The target was a bacterial DUF1653 domain-containing protein: MPGTVLAVDQTDTETLAVVPGRYRHFKGGYYDVLGTAEDSETSAMLVIYRRSGETAMWARPVGMFLETVVLNGSRVPRFRPVDA

The starting nanobody, numbered sequentially along its chain, was: QVQLQESGGGLVQAGGSLRLSCAASGRTDSINQMGWFRKAPGKEREFVAAINAKTGGAYYADSVKGRFAFSRDNAKNTVYLQMNSLKPEDTAVYYCVALTRNSGSGRYILNAFYWGQGTQVTVSS

A model of the two together, with the target as the first chain:
């Protein structure tokens, strides 16, 4: 039995926390989250987003989208929601 | 396809309690998660609490853990947010939110977000 269907069960719990809207990446760029999608084969949840002002879309597992990263010795969100 | 009707907001003294309600109607069988966000003037929208309909697990923002409790009445397609030990910083418009799974074929199936109209909660000192 696979011991870690890693992202599916844990990361999908908090999918509602990823609201559509504008986010600031920790490296300084802005992105727009369009929504989330389910991978019908694995049940994993993905964030669908793009760089603000562009049409190309990107996908990232919800858990990875919500991660913190270390920046200058401090933990900060990889993506921080901002007011539009 | 999904409509959300909030109620229960109002004015309350610090330390008091309120219970928010959100009744869902329409394609409620498609709801995967339900929850609450809030928006205070000059602040970002903030996730408050949600429940995953498939697992039954509730999860909360750190700022409200231990004070707010999420519950659900399946017979009425209604969720509740019991807000205890309210503080002035809890003042906000509270929005019911639903995440639904669209029907369809293919590998990646888009979710849809539905928002209620919001209900004002004001906590006076």
């Amino acid at each position: 039995m696979p011991g870690t269907v890693l992202a599916v069960d844990q990361t999908d719990t908090e999918t509602l926390a990823v609201v559509p809207g504008r986010y600031r990446h920790f490296k300084g760029g802005y992105y727009d989250v369009l929504g989330t999608a389910e991978d019908s084969e694995t049940s994993a949840m993905l964030v669908i987003y793009r760089r603000s002002g562009e049409t190309a879309m990107w996908a990232r597992p919800v858990g990875m989208f919500l991660e913190t990263v270390v920046l200058n010795g401090s933990r900060v969100p990889r993506f921080r929601p901002v007011d539009a | 396809q999904v409509q959300l009707q909030e109620s229960g907001g109002g004015l309350v003294q610090a330390g008091g309690s309120l219970r928010l309600s959100c009744a869902a109607s329409g394609r409620t069988d498609s709801i995967n998660q339900m929850g609450w966000f809030r928006k205070a003037p000059g602040k970002e929208r903030e996730f408050v609490a949600a429940i995953n309909a498939k697992t039954g697990g509730a999860y909360y923002a750190d700022s409200v853990k231990g004070r707010f409790a999420f519950s659900r009445d399946n017979a009425k397609n209604t969720v509740y947010l019991q807000m205890n030990s309210l503080k002035p910083e809890d003042t906000a418009v509270y929005y019911c939110v639903a995440l639904t799974r669209n029907s369809g074929s293919g590998r990646y199936i888009l979710n849809a977000f539905y928002w209620g109209q919001g209900t004002q909660v004001t906590v006076s000192s």

All structures and binding effects here were predicted by a model, and experiments might show something different.

The first variant swapped G to S at position 104 and I to V at position 109, both in the nanobody's CDR3. G104 had no stable contact, while I109 paired backbones with target E38 and rested on target S40. Predicted binding was reduced. Neither new residue held the target, and nanobody G106 and R107 lost bonds to target S40, suggesting that the loop had shifted.

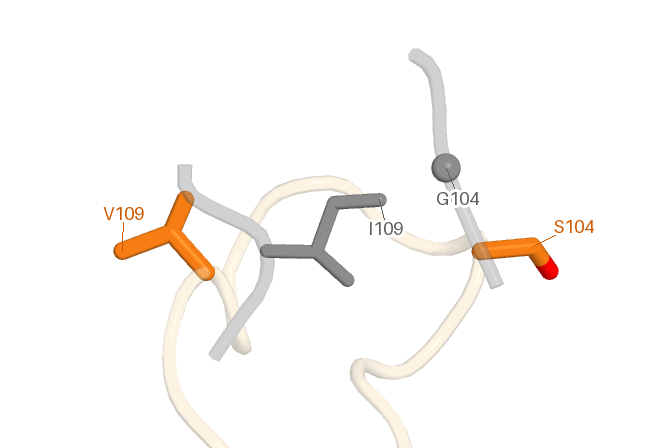
The swaps I to V at 109 and G to S at 104, with the old binder overlaid on the new pose and old side chains gray, new ones orange and no target residue (otherwise blue) near enough to draw. Only one of the repeated predictions is pictured each time, with dashes for its possible hydrogen bonds; only those that persist from model to model count as bonds in the text.

Again from the start, three CDR3 swaps came together: N to S at position 102, I to V at 109 and F to Y at 113. N102 had no lasting contact, I109 met target E38 and S40, and F113 lay against target L16, V18 and P20. Predicted binding improved, making this the parent sequence. V109 kept the backbone bond this time, so valine there was tolerable. Y113 added hydrogen bonds to target T36 and the V18 backbone. Its hydroxyl plausibly helped, though the swap was not isolated.

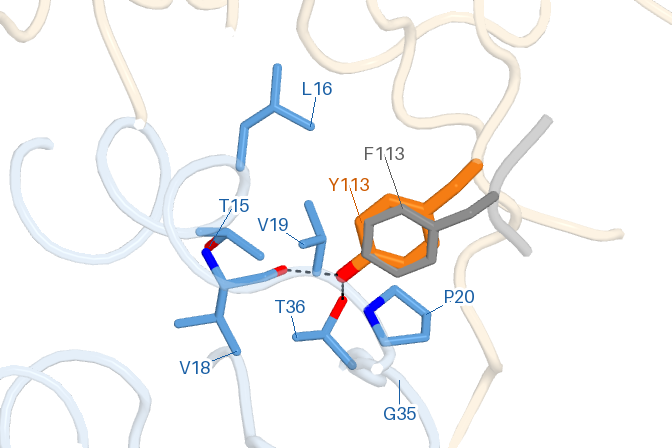
F to Y at 113, beside target L16, V18, V19, P20 and T36.

Next came N to T at position 32 in CDR1 and S to G at 105 in CDR3. N32 only grazed target M45, and S105 had no regular partner. Predicted binding was essentially unchanged, and the parent sequence stayed. Neither replacement engaged the target, consistent with peripheral positions.

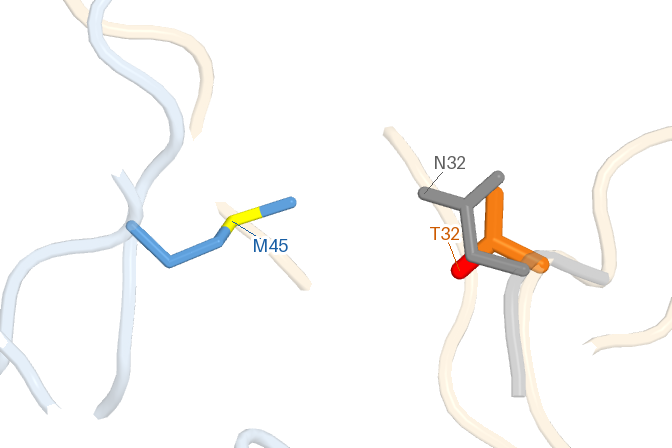
N to T at 32, near target M45.

A single swap, N to Y at position 111, replaced a CDR3 residue that bonded to target T36 through both backbone and side chain. This was expected to help, and it entered the parent sequence. Y111 kept the backbone bond, packed against target E38 and M45, and hydrogen bonded to E38. The longer aromatic side chain apparently reached surface that asparagine could not.

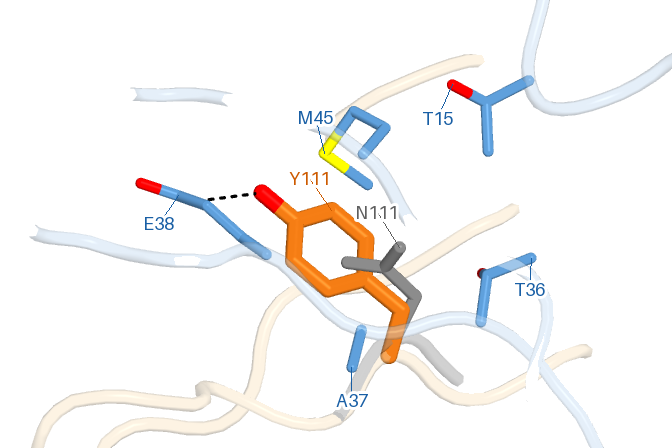
N to Y at 111, with target T36, E38 and M45.

The following variant swapped V to T at position 97 and Y to D at 108. In the parent sequence, V97 touched target L16, and Y108 covered target D39 and L46. Predicted binding fell sharply. T97 still met L16, but D108 lost both partners. A carboxylate near acidic D39 was probably unwelcome, although the more polar T97 could also have contributed.

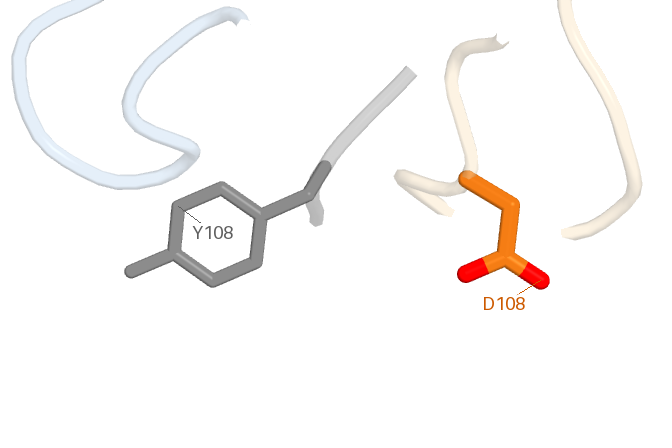
Y to D at 108, with the old binder overlaid on the new pose and no target residue in drawing range.

Another combined N to Y at position 52 in CDR2, G to I at 106 and Y to R at 113. N52 touched target T13, G106 bonded to target S40, and Y113 anchored the patch around target V18. The combination was expected to hurt badly. The model could not place the nanobody reliably, so contacts offered no explanation.

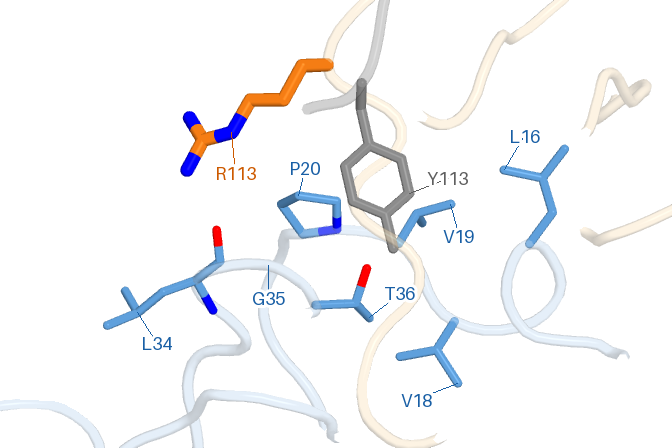
Y to R at 113, overlaid on the earlier design's pose near target L16, V18, P20 and T36.

Then came G to R at position 106 and R to Y at 107. Both old residues bonded to target S40 through their backbones, and R107 formed salt bridges with target D39 and E41. Predicted binding was reduced. The backbone bonds survived but the salt bridges vanished, and R106 did not replace them. The positive charge seemed to need its particular position.

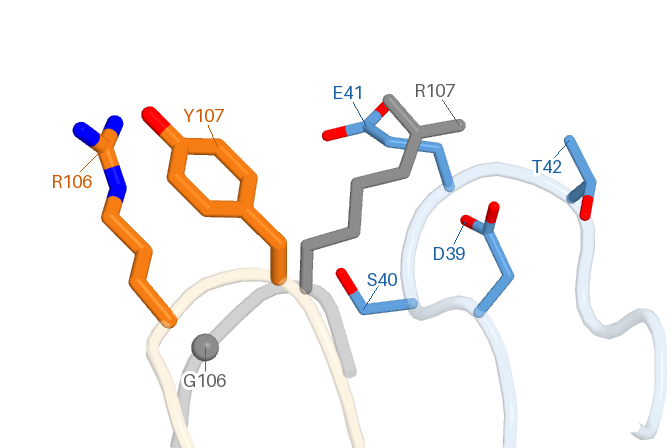
G to R at 106 and R to Y at 107, beside target D39, S40 and E41.

One variant swapped R to I at position 101 and Y to F at both 111 and 113. R101 formed a salt bridge with target E38, while the tyrosines hydrogen bonded to target E38, T36 and V18. Predicted binding dropped steeply, leaving no trustworthy pose. Removing a charge and two hydroxyls together may have stripped away too many polar anchors.

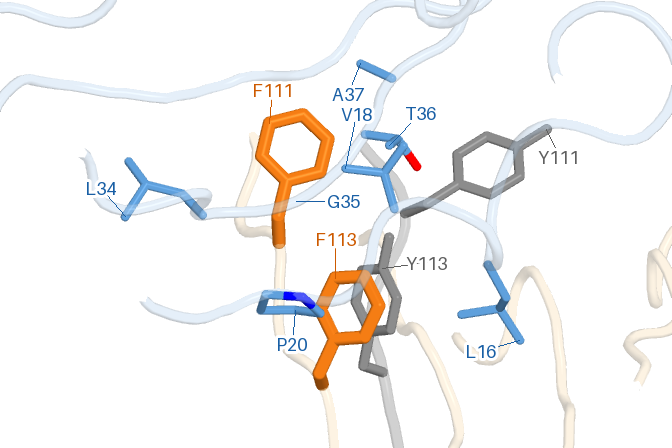
Y to F at 111 and 113, with target L16, V18, P20, T36 and A37.

The next pair was L to P at position 99 and Y to L at 108. L99 rested on target T15, and Y108 on target D39 and L46. These swaps were expected to hurt. P99 touched target L16 instead, and L108 reached only D39. Leucine may have been too short, or proline may have strained the loop.

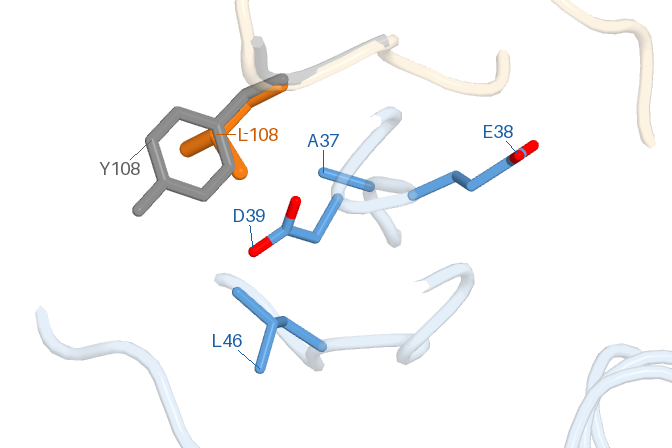
Y to L at 108, near target D39 and L46.

R to A at position 101, G to F at 106 and Y to F at 113 followed. The old residues bonded to target E38, S40, and T36 and V18, respectively. Predicted binding was greatly reduced, and no dependable pose emerged. Losing the R101 charge and Y113 hydroxyl was again a possible cause, as was bulk at 106.

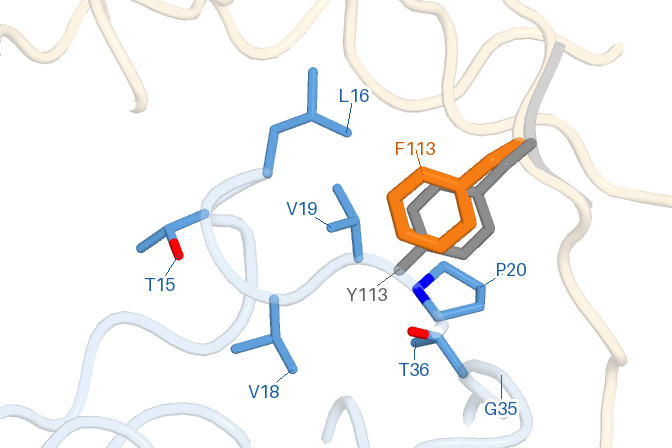
Y to F at 113, near target L16, V18, P20 and T36.

In CDR2, A to W at position 50 accompanied T to L at 55. A50 sat against target L16, and T55 brushed target T13. A large loss of binding was predicted. L55 made no lasting contact. W50 still touched L16, but nanobody Q33 and F47 lost bonds or packing there, suggesting that tryptophan crowded its neighbors.

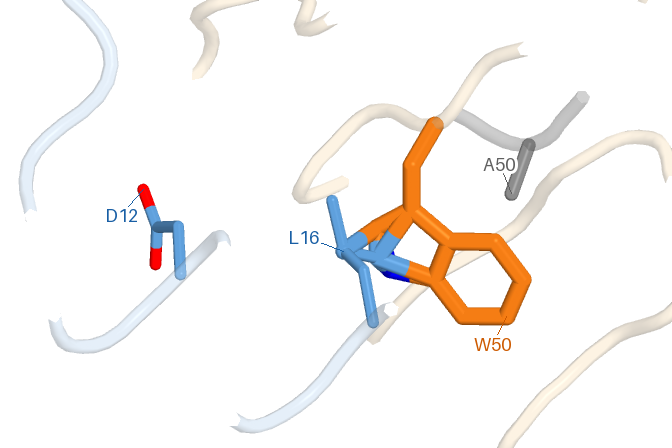
A to W at 50, with target D12 and L16.

Another variant swapped M to V at position 34, Y to N at 59 and Y to A at 111. M34 skimmed target L16, Y59 packed on target E14 and bonded to the L16 backbone, and Y111 engaged target T36, E38 and M45. Predicted binding was much reduced. V34 remained marginal, N59 touched only target T13, and A111 retained just its backbone bond. Losing both rings was the likely cost.

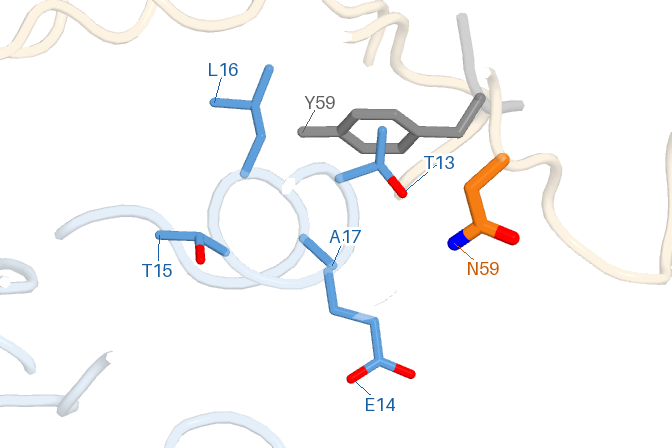
Y to N at 59, beside target T13, E14 and L16.

Y to H at position 59 then changed, on its own, the CDR2 residue contacting target E14 and L16. Predicted binding declined. H59 only brushed target Q10, T13 and E14, so the smaller ring apparently lacked tyrosine's reach.

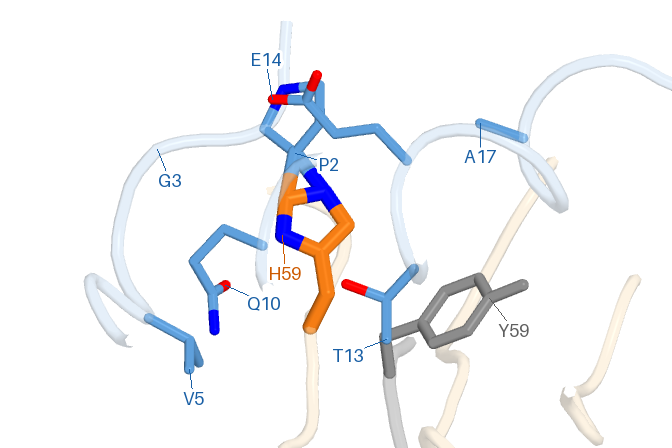
Y to H at 59, near target Q10, T13 and E14.

A to V at position 50 altered only the small residue against target L16. It was expected to hurt. V50 kept that contact, but nanobody F47 and Y59 lost theirs with L16. As with tryptophan, added bulk seemed to disturb the surrounding fit.

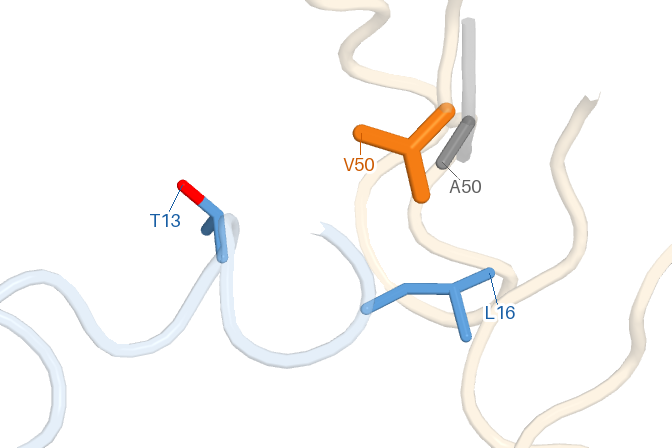
A to V at 50, with target T13 and L16.

In CDR1, Q to V at position 33 replaced a residue that hydrogen bonded to the backbone of target T13 and L16. Predicted binding was severely reduced. V33 packed against target D12, T13 and L16 but formed no hydrogen bonds. Nonpolar contact apparently could not substitute for an amide that satisfied the target's backbone.

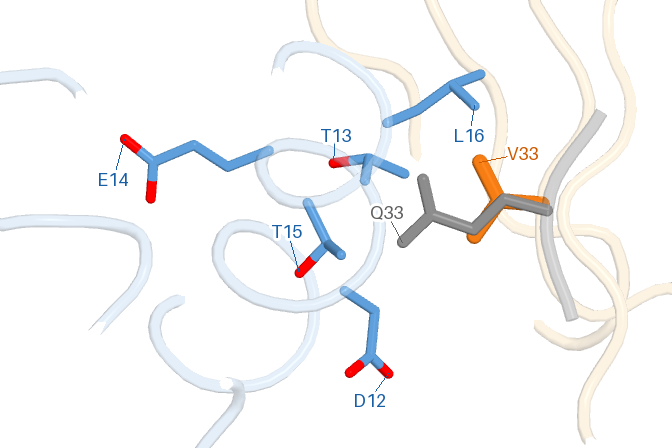
Q to V at 33, beside target D12, T13 and L16.

Next were R to Q at position 107 and Y to Q at 113. R107 paired with target D39 and E41, while Y113 covered target L16, V18, V19 and P20. Predicted binding weakened. Q107 hydrogen bonded to D39 without salt bridges. Q113 bonded to the target backbone but packed only on P20. Hydrogen bonds probably could not make up for the missing charge and ring.

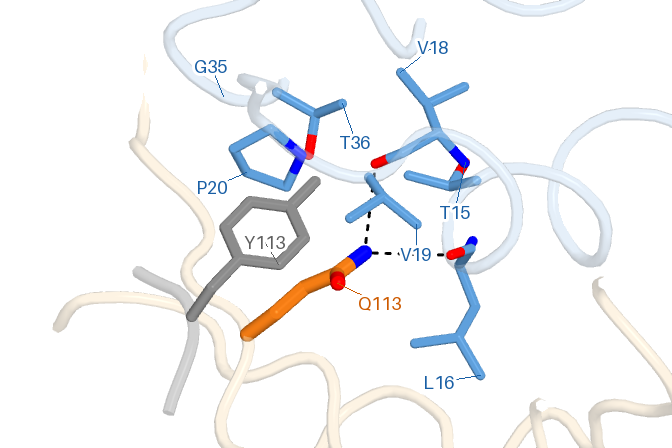
Y to Q at 113, with target L16, V18, V19 and P20.

A CDR2 variant swapped N to H at position 52 and G to N at 57. N52 touched target T13, and G57 had no consistent contact. Predicted binding was improved, and both swaps joined the parent sequence. H52 hydrogen bonded to the backbone of target T11 and T13, N57 grazed T11, and nanobody T55 now packed there too. Histidine looked like the main contributor, though it was not tested alone.

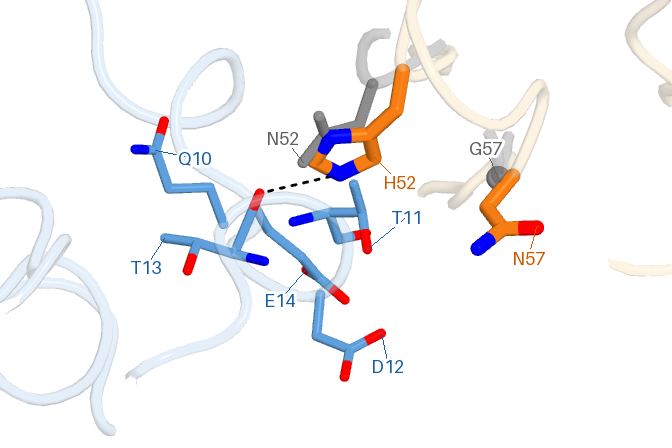
N to H at 52 and G to N at 57, near target T11 and T13.

Back in CDR3, the swaps were G to T at position 106, L to H at 110 and Y to T at 113. G106 bonded to target S40, L110 skimmed target T36 and A37, and Y113 held the patch around target V18. The set was expected to hurt greatly. None of the new residues kept a stable contact, and nanobody R107 lost its salt bridge to target D39, suggesting a loosened loop.

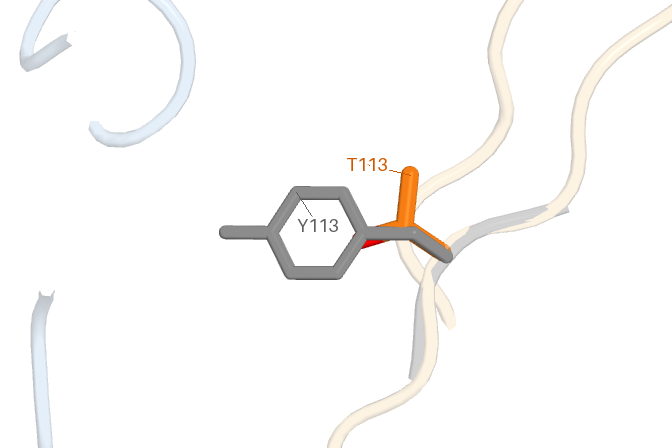
Y to T at 113, with the old binder overlaid on the new pose and no target residue close enough to show.

The best design therefore carried H52, N57, S102, V109, Y111 and Y113. Its modelled interface was confident, and its predicted binding was far better than the starting nanobody's.

Its sequence was: QVQLQESGGGLVQAGGSLRLSCAASGRTDSINQMGWFRKAPGKEREFVAAIHAKTGNAYYADSVKGRFAFSRDNAKNTVYLQMNSLKPEDTAVYYCVALTRSSGSGRYVLYAYYWGQGTQVTVSS

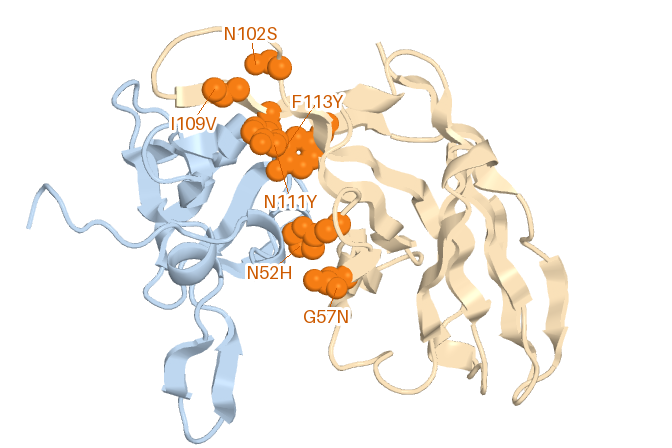
The final complex, with the target pale blue, the binder pale orange and side chains changed from the start as orange spheres.

The predictions favored a binder that surrounded target L16 with nonpolar contacts from F47, V97 and a small A50, while Q33, Y59 and probably H52 hydrogen bonded to the target backbone from T11 to L16. In CDR3, they favored tyrosines at 108, 111 and 113 for broad packing, the last two also offering hydroxyl bonds. Arginines at 101 and 107 appeared to suit acidic target E38, D39 and E41, with the loop's backbone bonded to target T36, E38 and S40. The changes to avoid were bulk at 50, a nonpolar residue at 33 and a shorter side chain at 59. On the weaker evidence of combined swaps, so were an acid at 108, replacing G106, and losing those CDR3 charges or tyrosines.